# Minibinder recognition of an Actinomycetota gluconokinase

The target is gluconokinase from Actinomycetota.

Target sequence: MRLRRAGAADPAGRTSILVVIGPAGSGKSTVAAALADELGWRFEDADALHSPDALDKIAAGEPLTEADRAPWLARVADVIDGALDQAGSLVIACSALRRAYRDELRRPAVEFIHLGVPEAQLAERLRTREAHFAGPEILASQLEIFEPLEPHERGLTVDGALAAADVVDSILASLVLSA

Starting binder sequence: MIRRIRVEVDPEDVRNSEGLAKAFREARRKGYTNFDVFVDDDGRHYLVFFDKDGEPAMIVQYIPASQR

A model of the two together, with the target as the first chain:
């Protein structure tokens, strides 16, 4: 009896881009970075792709508008397309909370991973972490616009309330199982 | 080449995401840094974890979602 290798660079089969989504306090950047490390993939934080003006708003606790988001989403899409053009793999943390935002990023090789965290726990995490740019006002506005992953969207929701390492293990398990 | 490994998780745990998540957690606690998936000639699927020397250290059989 002999084992055959299914594939080292793409444990989810045809997926080569993982977009980790969640509101402020979800831990999406921490989880995405750790996930990328476990997979041997590149990591990008989409919050770093905001314009200087949008970054100033985030730092001041001011919610972003659709006018702020449109050029940002275009830059995130460019990063994804750049990775695909080079046959590369990527994990990106992105608060693509509306279906329309996810549609701007959707490609055949893209899978969305939503970190499900109860609102009370999100608020508690933000209250106790001073290093976060996003405050309670940003969280409130994000929760108002948040649209859960729809059944036909290629993606999965995981328990983001777990410790980050356990969240990563849950994601990896789901990707292995669905591949 | 994969050598046979005697470390296994509960067979019921290997049938779902919770069981595979436990395998990842145990591998992390044991310091296994790499993993891969393999399919044998009979179509059975295995998640294999490797130690620091690149030797198979833990193997878990599972049923992929497509075969349920």
């Amino acid at each position: 009896m002999r084992l055959r290798r299914a594939g080292a660079a793409d444990p989810a089969g045809r997926t080569s881009i993982l977009v980790v989504i969640g509101p402020a306090g979800s831990g999406k950047s921490t989880v995405a970075a750790a996930l990328a490390d476990e997979l041997g993939w590149r990591f990008e934080d989409a919050d770093a792709l905001h314009s200087p003006d949008a970054l100033d708003k985030i730092a001041a606790g001011e919610p972003l508008t659709e006018a702020d988001r449109a050029p940002w989403l275009a830059r995130v899409a460019d990063v994804i397309d750049g990775a695909l053009d080079q046959a590369g793999s990527l994990v990106i943390a992105c608060s693509a909370l509306r279906r329309a935002y996810r549609d701007e990023l959707r490609r055949p090789a893209v899978e969305f991973i939503h970190l499900g965290v109860p609102e009370a726990q999100l608020a508690e995490r933000l209250r106790t972490r001073e290093a976060h740019f996003a405050g309670p006002e940003i969280l409130a506005s994000q929760l108002e616009i948040f649209e859960p992953l729809e059944p036909h969207e290629r993606g999965l929701t995981v328990d983001g309330a777990l410790a980050a390492a356990d969240v990563v293990d849950s994601i990896l398990a789901s990707l292995v199982l669905s591949a | 080449m994969i050598r046979r490994i005697r470390v296994e998780v509960d067979p019921e745990d290997v049938r779902n995401s919770e069981g595979l998540a436990k395998a990842f957690r145990e591998a992390r606690r044991k310091g296994y840094t790499n993993f891969d998936v393999f399919v044998d000639d009979d179509g059975r699927h295995y998640l294999v974890f490797f130690d620091k020397d690149g030797e198979p250290a833990m193997i878990v059989q599972y049923i992929p979602a497509s075969q349920r």

All structures and binding outcomes described here are computational predictions, and none has been measured.

## The binder's second strand and adjoining loop

Trial 1 makes the binder substitutions T33->R and V37->T. T33, in a loop, has no lasting contact with the target. V37, on the second strand, forms a backbone hydrogen bond with target A6 and packs against target A6 and V176. The pair is predicted to boost binding, and the variant becomes the current lead. R33 grazes target D37 and E38, while T37 keeps the backbone bond and the V176 contact. Arginine may complement the acidic patch, and threonine retains valine's strand-friendly branched shape, but their contributions cannot be separated.

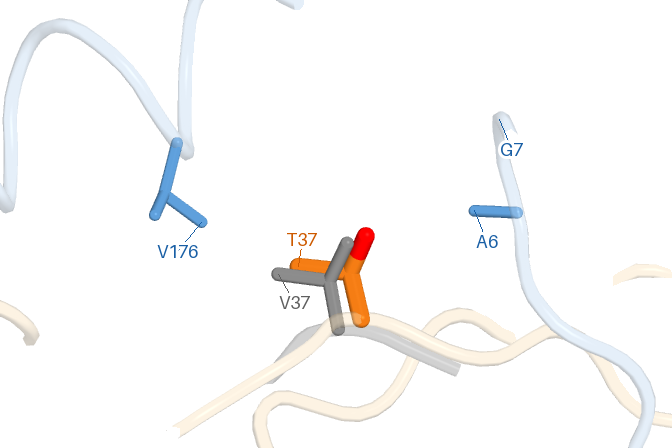
V37->T beside target A6, G7 and V176, with the old side chain in gray, the new one in orange and target residues in blue. Only one of the repeated predictions is pictured each time, with dashes for its possible hydrogen bonds; some don't hold up in repeat predictions, and the text doesn't count them.

Trial 2 applies T37->D to the threonine resting on target V176. This variant underperforms the current lead in silico by a wide margin and is dropped. D37 still bonds to the backbone of target A6 and now packs against that residue, but loses V176. Valine and threonine both offer a methyl group to this nonpolar neighbor, whereas aspartate brings a charge that is probably costly to bury.

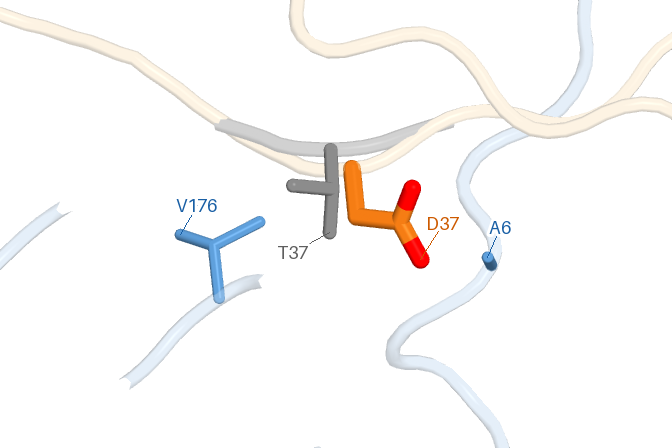
T37->D with target A6 and V176.

## The helix-to-helix face

Trial 3 combines R28->Q and R68->S. Binder R28, on the first helix, forms salt bridges with target D166 and D169, while the terminal R68 only brushes target L177. The substitutions are predicted to diminish binding sharply, and neither is kept. Q28 makes just a glancing contact with target D169, and S68 has no steady partner. The missing salt bridges are the likelier cause, although R68 changes too.

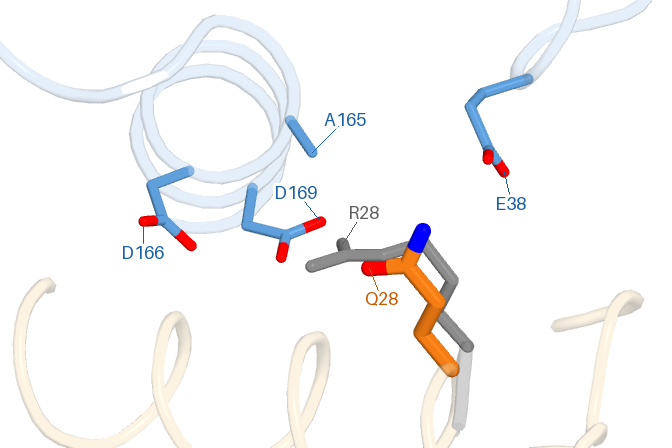
R28->Q with target E38, A165, D166 and D169.

Trial 4 introduces L20->M and F24->P on the same binder helix. L20 lies against target A173, V176 and L177, and F24 against target D169, L172, A173 and V176. In silico, the variant severely underperforms the current lead and is discarded. No reliable bound arrangement emerges. Proline removes the aromatic ring and lacks the backbone NH that a helix needs, so it is the stronger suspect, but methionine is not tested alone.

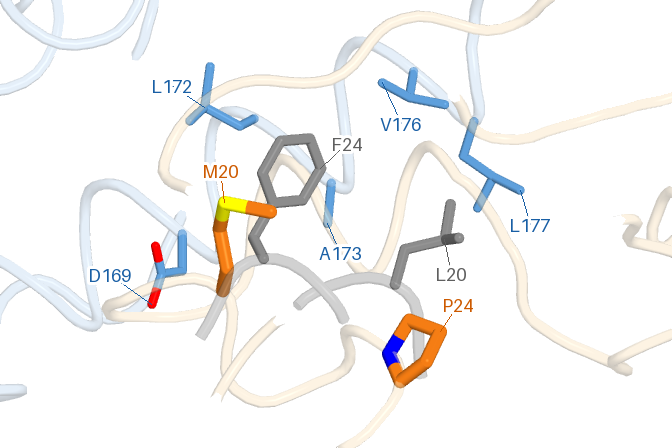
F24->P and L20->M, laid onto the earlier design's pose, with target D169, L172, A173, V176 and L177.

Trial 5 pairs F24->H with R28->S, replacing the ring that covers target L172 and V176 and the arginine that pairs with target D166 and D169. Predicted binding is greatly diminished, so the current lead stands. Here too the model cannot place the binder with confidence. Histidine is smaller and more polar than phenylalanine, and serine is short and uncharged, so nonpolar packing and charge pairing plausibly suffer together.

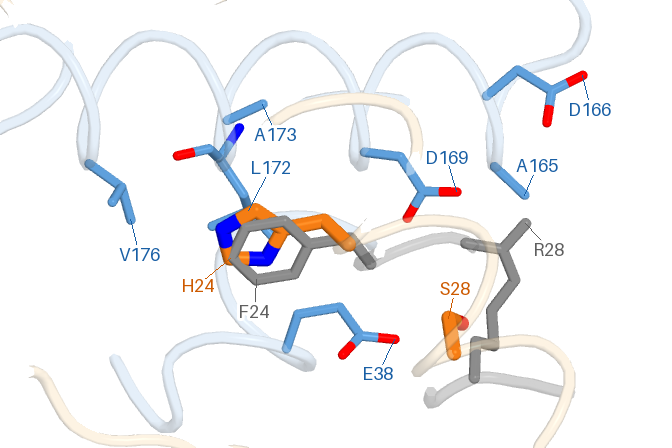
F24->H and R28->S, laid onto the earlier design's pose, with target E38, A165, D166, D169, L172, A173 and V176.

## The target's termini and the nonpolar patch

Trial 6 makes R4->E on the binder's first strand and A65->E in its C-terminal loop. Binder R4 has no stable partner, and A65 makes a backbone hydrogen bond with target L177. The variant outperforms the current lead in silico and replaces it, carrying both glutamates forward. E4 forms a salt bridge with target R2 and packs against target R4. E65 keeps the backbone bond and adds packing against target L177 and S178. The gain could come from better charge matching at the target's arginine-rich N terminus, fuller contact at its C terminus, or both.

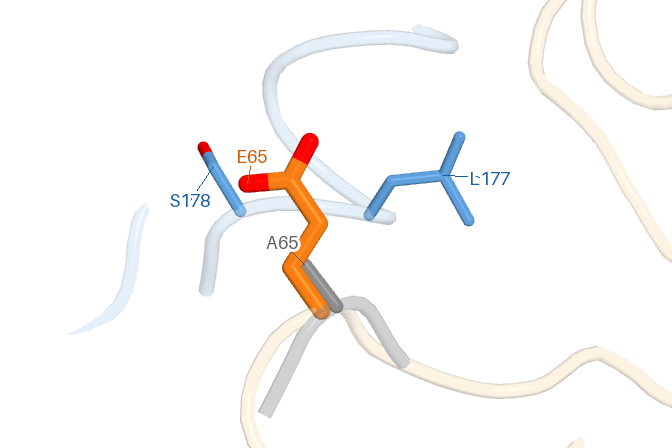
A65->E with target L177 and S178.

Trial 7 tests F24->W and E65->Q. Binder F24 sits on the target helix around L172 and A173, and E65 holds target L177 and S178. The combination is predicted to diminish binding and is set aside. Both new residues keep their predecessors' partners, so the local contacts do not explain the decline. The bulkier indole may fit less well, or the glutamate's charge may matter. Farther away, the binder's first strand loses backbone bonds and the E4 salt bridge.

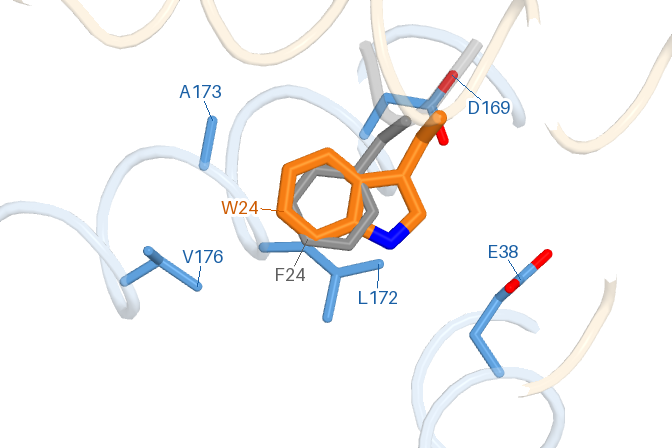
F24->W with target E38, D169, L172, A173 and V176.

Trial 8 brings in L47->P and Y62->E. L47, on the binder's third strand, lightly touches target V176, and Y62, in a loop, packs against it. The result underperforms badly in silico, and neither substitution is retained. The complex has no trustworthy pose. Proline may disrupt the binder's sheet, while glutamate puts a charge where an aromatic ring met a nonpolar surface, and either could be responsible.

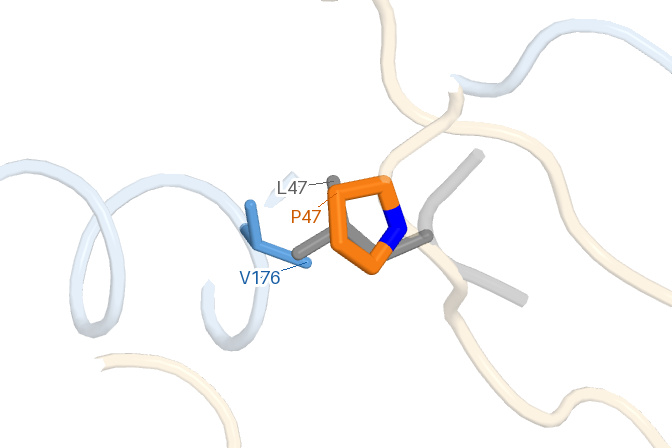
L47->P with target V176.

Trial 9 makes the single substitution F38->E on the binder's second strand, where the ring lies across target L3, R4 and R5. It is predicted to diminish binding and is not adopted. The glutamate only skims target residues L3 through A6. Although the nearby arginines might seem to invite an acid, this position apparently gains more from a broad nonpolar surface, which can cover leucine and the hydrocarbon portions of arginine.

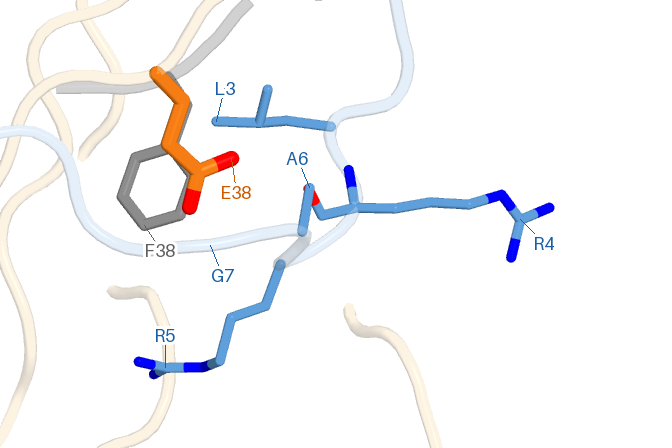
F38->E with target L3, R4, R5, A6 and G7.

## The edges of the interface

Trial 10 combines L20->I with D40->E. Binder L20 packs against target A173, V176 and L177, while D40, on the second strand, has only marginal contact with target R2 and L3. Predicted binding is essentially unchanged, and the current lead stays. I20 keeps leucine's partners, and E40 now rests on target M1 and L3. Both substitutions preserve side-chain character, which probably explains why they are tolerated.

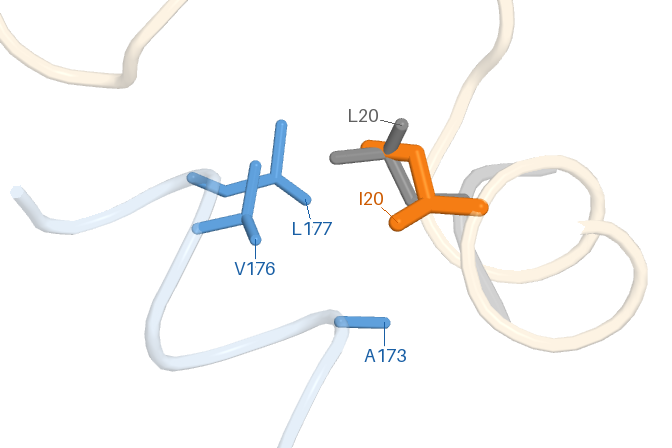
L20->I with target A173, V176 and L177.

Trial 11 applies N16->Q to a binder loop residue that just reaches target L177. The variant performs on a par with the current lead in silico and is not carried forward. The longer Q16 packs against L177, but an added contact need not be a useful one. The E4 salt bridge and the backbone bonds of the binder's first strand also disappear without a net penalty, which cautions against blaming such losses for a decline.

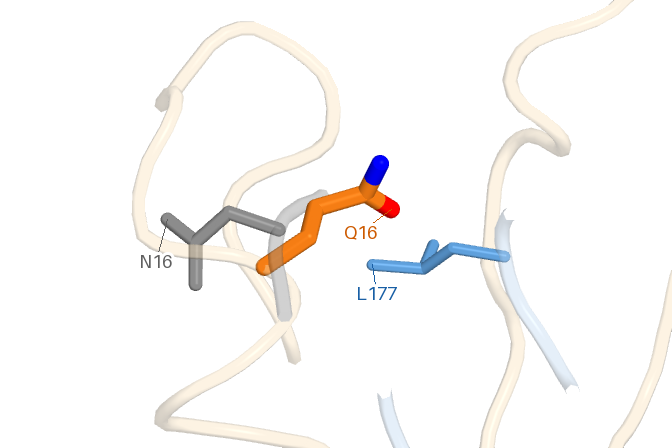
N16->Q with target L177.

Trial 12 makes E4->I and R33->Q. In the current lead, binder E4 pairs with target R2 and packs against target R4, and binder R33 forms a salt bridge with target D37. Together the substitutions are predicted to diminish binding, so both charged residues stay. I4 packs against target M1 instead, and Q33 only grazes target E38. Weaker charge complementarity is a reasonable inference, though the loss cannot be assigned to either site.

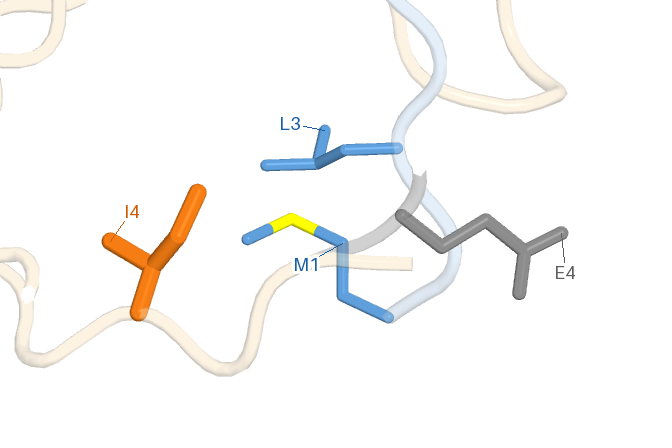
E4->I with target M1 and L3, the old binder laid onto the new pose.

Trial 13 introduces S17->K on the binder's first helix, where the serine makes faint contact with target A173 and L177. The substitution is predicted to boost binding, and this variant takes over as the current lead. K17 packs against target S170 and L177 and hydrogen-bonds to target S174. Lysine's long hydrocarbon stem and polar tip seem suited to this mixed surface, which serine is too short to cover. The binder's first strand also shifts register, with R3 and I5 now bonding to the backbone of target L3 and M1, so the benefit may not be wholly local.

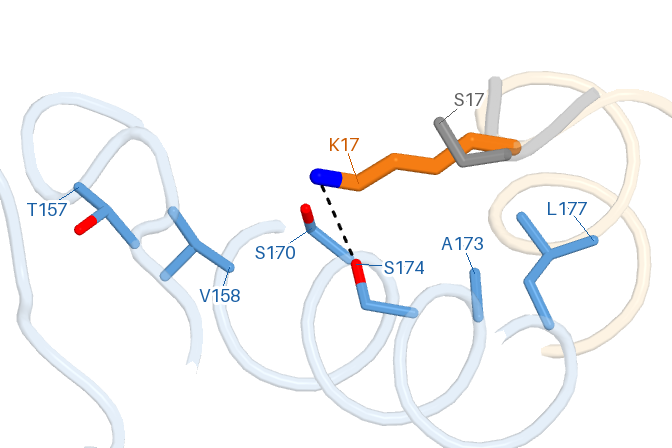
S17->K with target T157, V158, S170, A173, S174 and L177.

## Acidic residues facing the target's termini

Trial 14 combines D36->N and E65->A. Binder D36, on the second strand, forms a salt bridge with target R5, and E65 packs against target L177 and S178. A steep drop in binding is predicted, and the variant is rejected. N36 still touches target R5 but cannot pair charges with it, while A65 retains only the backbone bond to target L177. The lost salt bridge and the lost packing may both contribute.

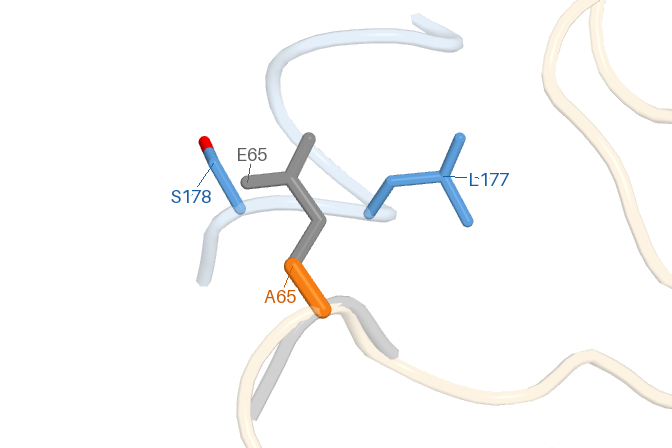
E65->A with target L177 and S178.

Trial 15 tests F35->E and D40->N on the binder's second strand. F35 is in loose contact with target E38, L39 and L172, as is D40 with target R2, L3 and R4. In silico, the variant roughly matches the current lead, which is retained. E35 brushes target L39, and N40 packs against target M1. Neither original side chain is closely engaged, which probably accounts for the tolerance.

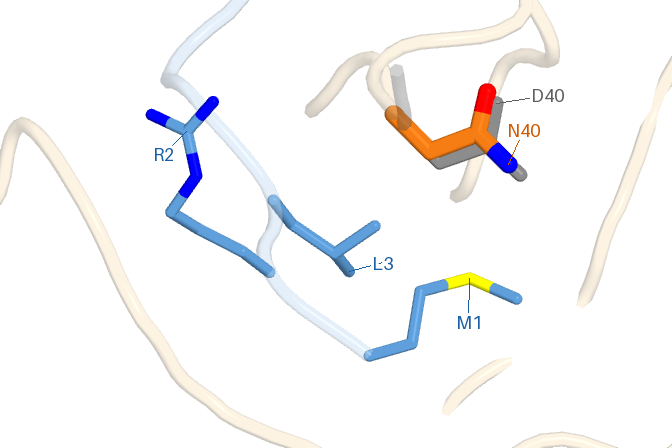
D40->N with target M1, R2 and L3.

## What the target favors

The best design overall comes from trial 13 and carries R4->E, S17->K, T33->R, V37->T and A65->E. It far outperforms the starting binder in silico, and its interface is modelled with confidence.

Final binder sequence: MIREIRVEVDPEDVRNKEGLAKAFREARRKGYRNFDTFVDDDGRHYLVFFDKDGEPAMIVQYIPESQR

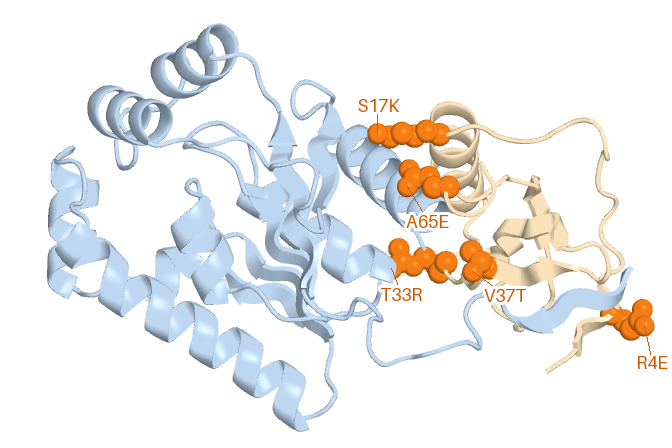
The whole final complex, with the target in pale blue, the binder in pale orange and side chains that differ from the start as orange spheres.

The predictions favor a binder that grips both the target's C-terminal helix and its N-terminal strand. The patch around target L172, A173, V176 and L177 suits phenylalanine at binder position 24, leucine or isoleucine at 20, and tyrosine at 62. Around it, the models favor lysine at 17, reaching target S174, and glutamate at 65, against target L177 and S178. Binder R25, R28 and R33 complement the acidic target residues D37, E38, D166 and D169.

Along the target's strand, the favored arrangement has backbone pairing through binder positions 37 and 39, threonine or valine at 37, phenylalanine at 38, and aspartate at 36 facing target R5. Binder E4 accompanies a predicted gain but has no steady contact in the final model, and positions 16, 35 and 40 appear permissive.

The clearest things to avoid are acids at binder positions 37 and 38, each unfavorable on its own. Paired substitutions also argue, less directly, against proline within the binder's helix or sheet, replacing F24, and neutralizing R28 or D36.